Engineer: The target is a pentapeptide repeat-containing protein from Chloroflexota: MTTVLITACGPNYDAINGCEIDAKTKCPKVDLSEAVLIEANLSQGDLSGANLSQTDLSGANLIYTDLREANLTDANLTGADLMGADLRDANLTRTNLTGAGYNKFTQFPEGFDVKEAGMSWNGGTAAK

The starting binder is an antibody Fv: VH: EVQLLESGPGLVKPSQTLSLTCTVSGGSISSSDYSWSWIRQHPGKGLEWIGYITYDGSTNYNPSLKSRVAMSVDTSKNQFSLTLSSVTAADTAVYYCARNNRARRTFDIWGQGTLVTVSS VL: DIQMTQSPSSLSASVGDRVTIACRASQSVSRLVNWYQQKPGKAPKLLIYAAYILQSGVPSRFSGSGSGTDFTLTISSVRPEDFATYFCQQARSYPRTFGQGTKVDIK

Predicted complex (target, then binder):
Amino acid sequence: MTTVLITACGPNYDAINGCEIDAKTKCPKVDLSEAVLIEANLSQGDLSGANLSQTDLSGANLIYTDLREANLTDANLTGADLMGADLRDANLTRTNLTGAGYNKFTQFPEGFDVKEAGMSWNGGTAAK
Amino acid sequence: EVQLLESGPGLVKPSQTLSLTCTVSGGSISSSDYSWSWIRQHPGKGLEWIGYITYDGSTNYNPSLKSRVAMSVDTSKNQFSLTLSSVTAADTAVYYCARNNRARRTFDIWGQGTLVTVSS
Amino acid sequence: DIQMTQSPSSLSASVGDRVTIACRASQSVSRLVNWYQQKPGKAPKLLIYAAYILQSGVPSRFSGSGSGTDFTLTISSVRPEDFATYFCQQARSYPRTFGQGTKVDIK
């Protein structure tokens, strides 16, 4: 029997307020405020209307995640991958997006300035 | 204010089963926000996580102890319990129950601890 | 399992000193490190989680830093009530594991 060596991925997460922290999760309007979700895989998830205020999502995989109307006030999204994510009508007040990845499919709230936020365009490594 | 309190015999003979109960007061054990852990501390040494149980009975045990550990929960009494079988002197420790905040990944509330001595 | 190694094992400090305690993980734990204070005869008390986030009610003289494998707890100006043993704990994976502790003696 050949043992497959598995490269470490993001941390394992317990469910929070009934929300499974995994790809393709369906957690609209869930309260995840102040949660520690460092490097969590939430790709292709539905977090529309979620309370993510003061949440630590640094390094999280949010590729194609629905974040419409989510409250991200004071959240840490440094280095997160937001390629294809939908942030329309999200509250990004004091959200730290330094180094977070985005691409042409990422949708932002009106008036949001990705350059001012220090985000990284489809930045080389984020395309992976 | 949520408080946790350990109870059980302080002296256990080798090869017997250690049994402890943690009573939760000031709050409900029935919550998806938390899991309920046992953690032990040998004299003058570091802390060792034994395992957790959730209010619906799901468990996760430290692999180093898994063959000897069982946990249970009684939501009607707001309690959770630990058994550790086939004890030796190496199991002498202060045993703590602790609440794990699942969202923050912390042990945010601890019981006062109870010393269990394994001795002839 | 992820091993957590603290240094020093003990230290002595005068009131007002800056105290720094190191913790090293055997593999990357990202920022998923917690710090606890334990006074003699008492249970551990959570101080810091996610490497640098202060638990509610913890004095601002406590701070944490680090990512990956190397972490630090700092007490900016030690007070008499800070006499205790301090533990780091990784929260990346199960089993949760703790450092062996650092005893801080004051006076």

Where do they meet?

Analyst: All structures and binding changes here are computed, with no laboratory measurement behind them. H: and L: mark the binder's heavy and light chains, each numbered sequentially, and target residues have no prefix.

The site is a set of loops where nonpolar P11, I16, V36 and I38 lie among acidic D14, E34, E39 and D56. Initially, H:R102, H:R104, L:R92 and L:R31 form salt bridges with those acids, respectively. H:A103, L:L32, L:Y49 and L:A50 cover the nonpolar residues.

Engineer: Round one is L:I53R, in CDR-L2. What happens?

Analyst: It ranks lower, so the starting design remains the running best. Isoleucine only grazes D56, whereas arginine hydrogen-bonds to the Q54 backbone. That added bond doesn't explain the decline.

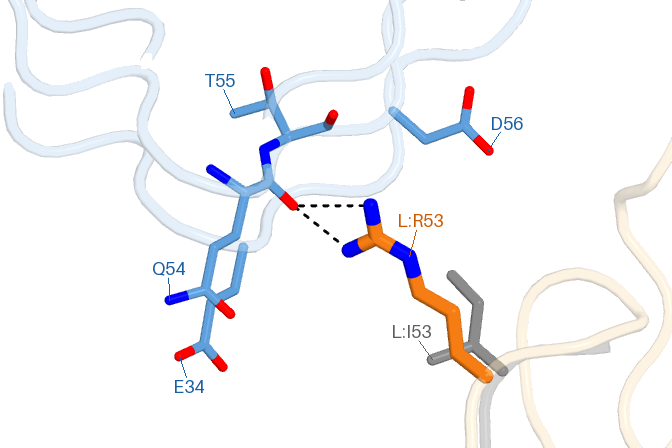
L:I53R beside Q54 and D56, with the old side chain gray, the new one orange and target residues blue. In every panel, a dashed line is a polar contact in that particular model; only those that persist from model to model count as bonds in the text.

Engineer: What about H:T54N/H:R102K/H:R104L/L:I53R?

Analyst: Predicted affinity increases, and this becomes the running best. In CDR-H3, H:K102 still rests against D14 but lacks the salt bridge. H:L104 gives up the E34 salt bridge and just brushes E34 and V36. L:R53 again bonds to the Q54 backbone, while H:54, in CDR-H2, makes no lasting contact either way. Since L:I53R alone ranks lower, the gain probably depends on the heavy-chain mutations, though this round cannot separate them.

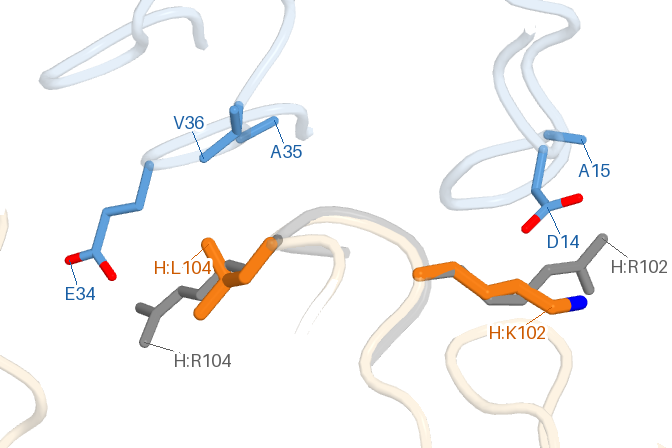
H:R102K and H:R104L with D14, E34 and V36.

Engineer: And L:L32Y, in CDR-L1?

Analyst: It is predicted to bind worse and is dropped. Leucine lies against P11 and I38. Tyrosine keeps I38, reaches V36 and hydrogen-bonds to Y13 and the I38 backbone, while L:R53 gains a bond to the E34 backbone. However, the P11 contact disappears. That nonpolar fit may be worth more than new hydrogen bonds, which must compete with water.

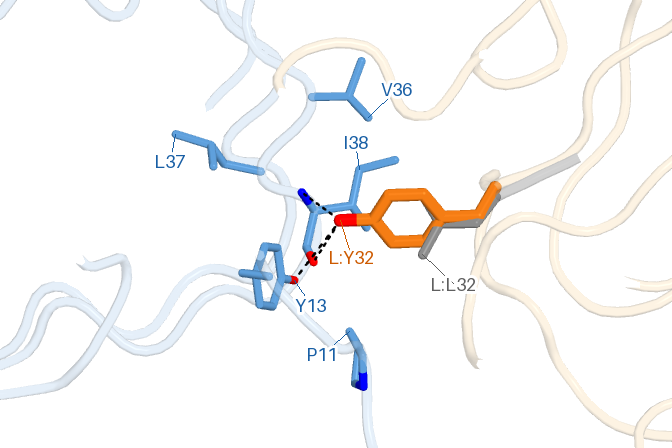
L:L32Y among P11, Y13, V36 and I38.

Engineer: How does H:Y55H/H:D56S/L:Y52R/L:R92F fare?

Analyst: It is predicted to be neutral, so the running best stands. In that design, L:R92 of CDR-L3 bonds to the C9 backbone and touches P11. Phenylalanine instead lies against G10 and P11, possibly an even trade. L:Y52R loses faint CDR-L2 contacts with D56 and N76, and the CDR-H2 positions have no stable contact before or after.

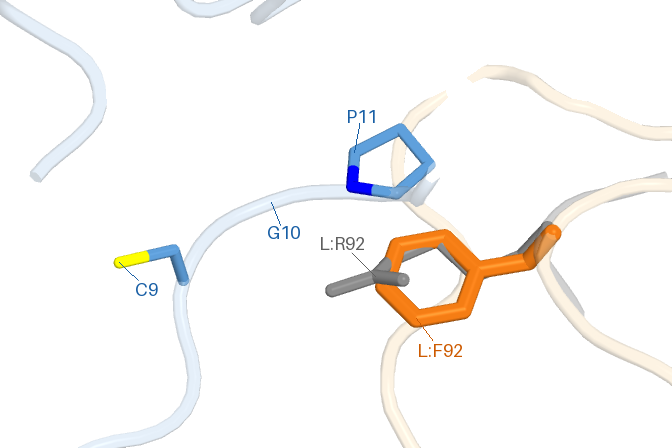
L:R92F beside C9, G10 and P11.

Engineer: What does H:L104V/L:R31Y/L:L32F/L:R92L do?

Analyst: Predicted affinity decreases sharply, and the set is discarded. The complex cannot be modelled reliably, so its new contacts are unknown. In the running best, L:R31 of CDR-L1 pairs with D56, hydrogen-bonds to S58 and leans on I38. Replacing it along with L:L32 and L:R92, which both touch P11, may remove too much support, but no single mutation can be blamed.

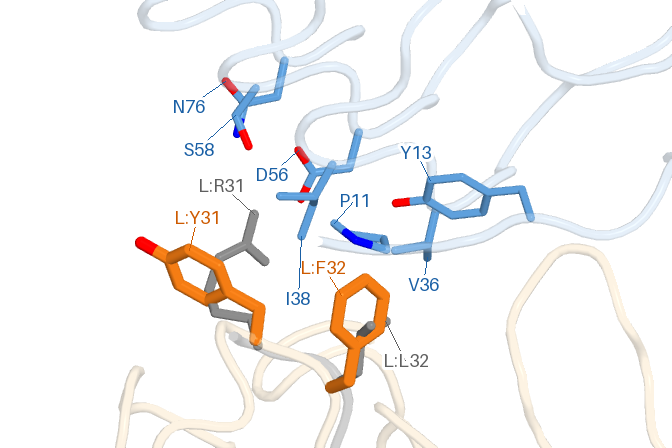
L:L32F and L:R31Y with P11, I38, D56 and S58.

Engineer: Round six is L:V29I, in CDR-L1. What is the result?

Analyst: It is predicted to be beneficial and joins the running best. Neither side chain consistently touches the target, so contacts offer no explanation. The extra carbon might help settle the loop carrying L:S30, L:R31 and L:L32.

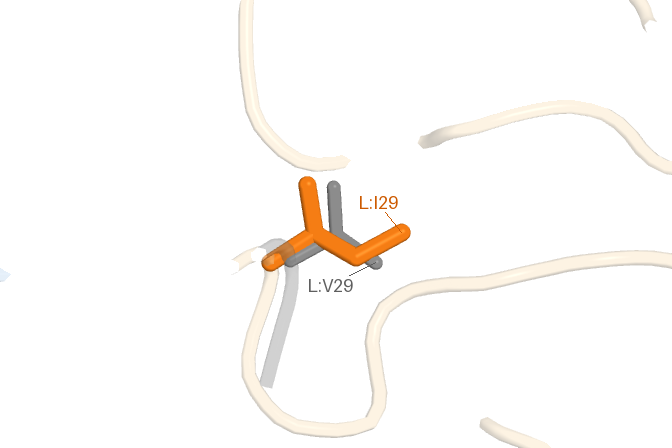
L:V29I, with no target residue near enough to be drawn.

Engineer: And L:R31F, in the same loop?

Analyst: It ranks far lower and is not kept. No dependable binding arrangement emerges. Phenylalanine could offer I38 a nonpolar surface, but it cannot reproduce arginine's salt bridge to D56 or hydrogen bond to S58. As a lone mutation, it suggests that this arginine is an anchor.

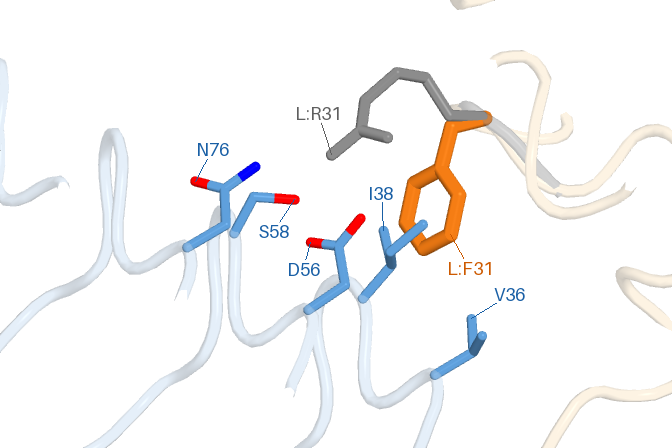
L:R31F laid onto the earlier design's pose, near I38, D56 and S58.

Engineer: What comes of L:L32Y/L:Y49W/L:A50H/L:R53F?

Analyst: It is predicted to bind far worse, leaving the running best unchanged. Its placement on the target is uncertain. Beforehand, framework residue L:Y49 and CDR-L2 residue L:A50 both sit against V36, so larger rings may crowd that spot. The set also removes the side chain that bonds to Q54 and includes L:L32Y, already unfavorable alone.

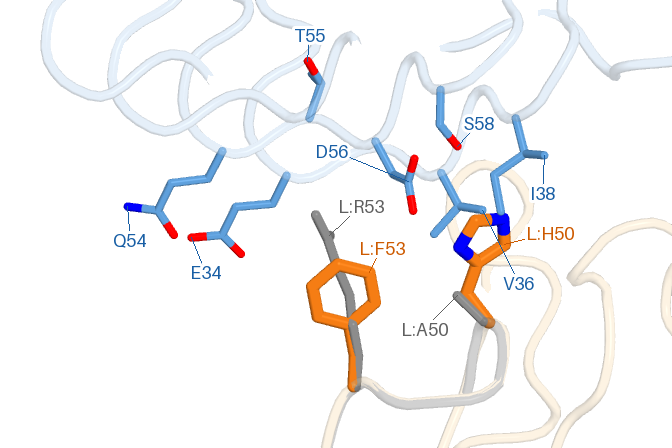
L:R53F and L:A50H laid onto the earlier design's pose, near E34, V36 and Q54.

Engineer: How about H:I29V/H:S35N/H:N101S?

Analyst: It ranks higher, and all three carry forward. In CDR-H1, H:N35 hydrogen-bonds to D14, where the shorter serine has no regular contact. H:29 and H:101, in CDR-H1 and CDR-H3, form no lasting contacts in either version, and H:A103 loses its contact with A35. The new bond is a plausible contributor, but its effect isn't isolated.

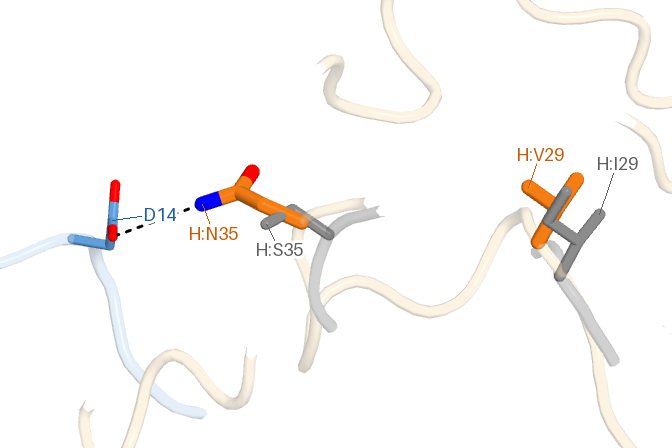
H:S35N and H:I29V, shown with D14.

Engineer: What happens with H:A103S/H:L104I/L:R53P?

Analyst: The combination is predicted to be deleterious and is set aside. H:S103 preserves alanine's contact with I16 and its backbone-to-backbone bond with V36. H:I104 meets V36 more fully than leucine does. Proline, however, loses the bonds L:R53 now makes to the E34 and Q54 backbones. That loss could be responsible, as could placing a polar hydroxyl near I16.

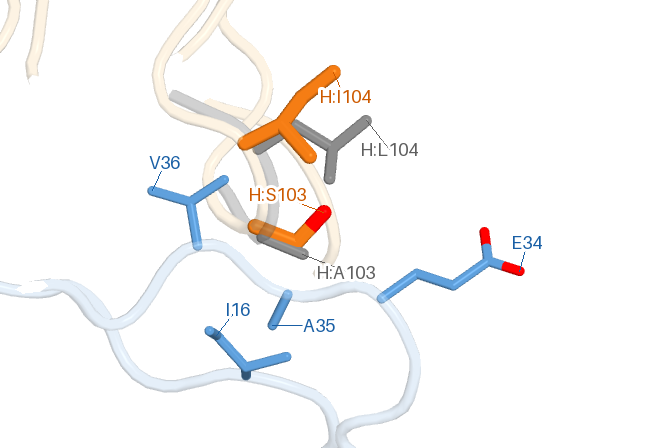
H:A103S and H:L104I with I16, E34 and V36.

Engineer: And H:V29I/H:L104R/L:I29V/L:R53N?

Analyst: Predicted affinity decreases greatly, so none is kept. H:R104 regains the E34 salt bridge, while the shorter L:N53 loses the backbone bonds to E34 and Q54. Position 29 of each chain still lacks stable contact. Three mutations undo parts of earlier gains, so several losses may add up.

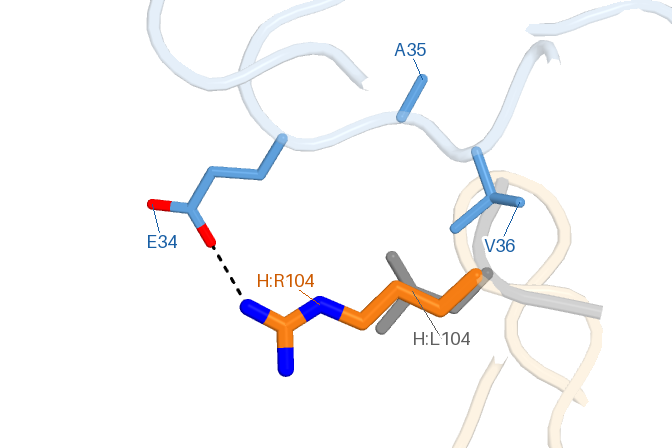
H:L104R beside E34, A35 and V36.

Engineer: Round twelve is H:Y55H/H:D56S/H:K102N/H:T106H. How does it compare?

Analyst: It is predicted to bind better and becomes the running best. H:N102 rests against D14 as lysine does, and the other positions don't engage the target steadily before or after, so contacts leave the gain unexplained. H:Y55H/H:D56S also appears in the neutral round, which hints at the CDR-H3 pair without proving its role.

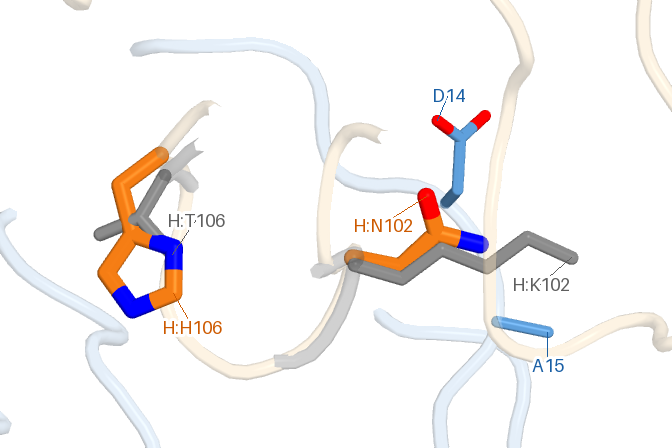
H:K102N and H:T106H with D14 and A15.

Engineer: What about H:N102D/H:A103E/L:A50D/L:R92Y?

Analyst: It is predicted to be strongly deleterious and is rejected. With no trustworthy model of the complex, only the old contacts guide us. H:N102D would put an acid beside D14, while H:A103E and L:A50D would put charges against I16 and V36. L:R92Y removes the arginine bonded to C9. Repulsion from this acidic site and the cost of burying charge are both plausible.

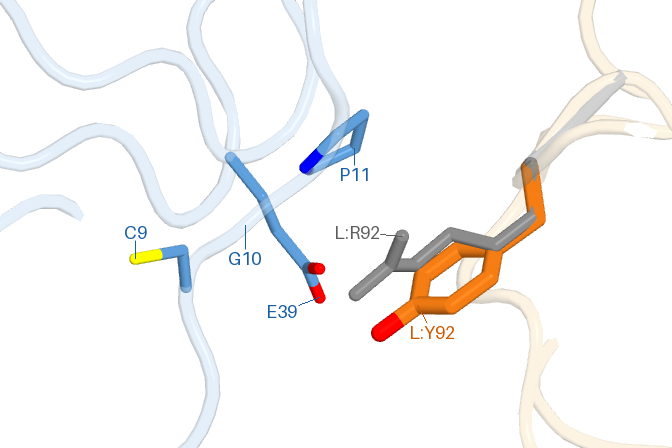
L:R92Y laid onto the earlier design's pose, near C9, G10, P11 and E39.

Engineer: And H:L104R by itself?

Analyst: It ranks lower, so leucine stays. Arginine restores the E34 salt bridge, whereas leucine only skims E34, A35 and V36. Perhaps the bridge doesn't repay the cost of immobilizing arginine and stripping away its water.

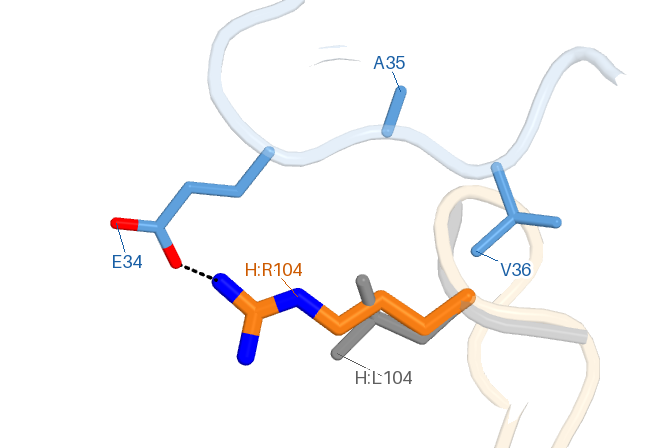
H:L104R with E34, A35 and V36.

Engineer: Which design is best overall?

Analyst: The one from round twelve, which is predicted to bind far better than the start. It carries H:I29V/H:S35N/H:T54N/H:Y55H/H:D56S/H:N101S/H:R102N/H:R104L/H:T106H/L:V29I/L:I53R.

Its sequence is: VH: EVQLLESGPGLVKPSQTLSLTCTVSGGSVSSSDYNWSWIRQHPGKGLEWIGYINHSGSTNYNPSLKSRVAMSVDTSKNQFSLTLSSVTAADTAVYYCARNSNALRHFDIWGQGTLVTVSS VL: DIQMTQSPSSLSASVGDRVTIACRASQSISRLVNWYQQKPGKAPKLLIYAAYRLQSGVPSRFSGSGSGTDFTLTISSVRPEDFATYFCQQARSYPRTFGQGTKVDIK

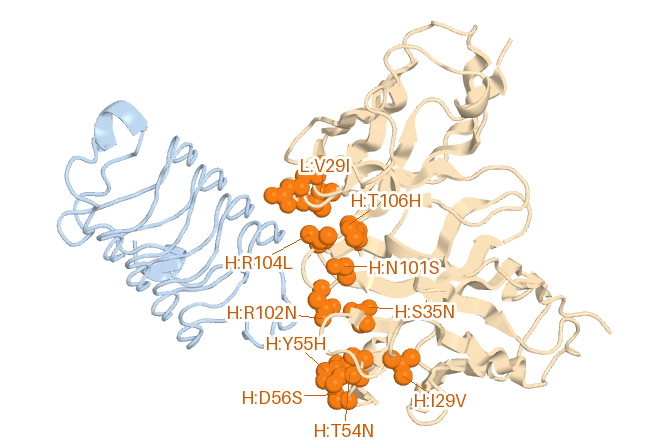
The whole final complex, with the target pale blue, the binder pale orange and side chains that differ from the start as orange spheres.

Engineer: What does this target want from a binder?

Analyst: The predictions favor arginine at L:31, meeting D56, S58 and I38, and leucine at L:32 against P11 and I38. They support keeping L:Y49 and small L:A50 against V36, with H:A103 touching I16 and bonding to the V36 backbone. Around these, H:R105, L:R53 and L:R92 donate hydrogen bonds to the target's backbone, L:S30 bonds to E39, and neutral H:N102 suffices beside D14. Leucine is preferred to arginine at H:104, and isoleucine to valine at L:29.

They disfavor aromatic replacements at L:31 and L:32 and, judging only from combined mutations, bulkier rings around V36, added acids and the loss of L:R53. An extra salt bridge or hydrogen bond does not by itself mean higher predicted affinity here.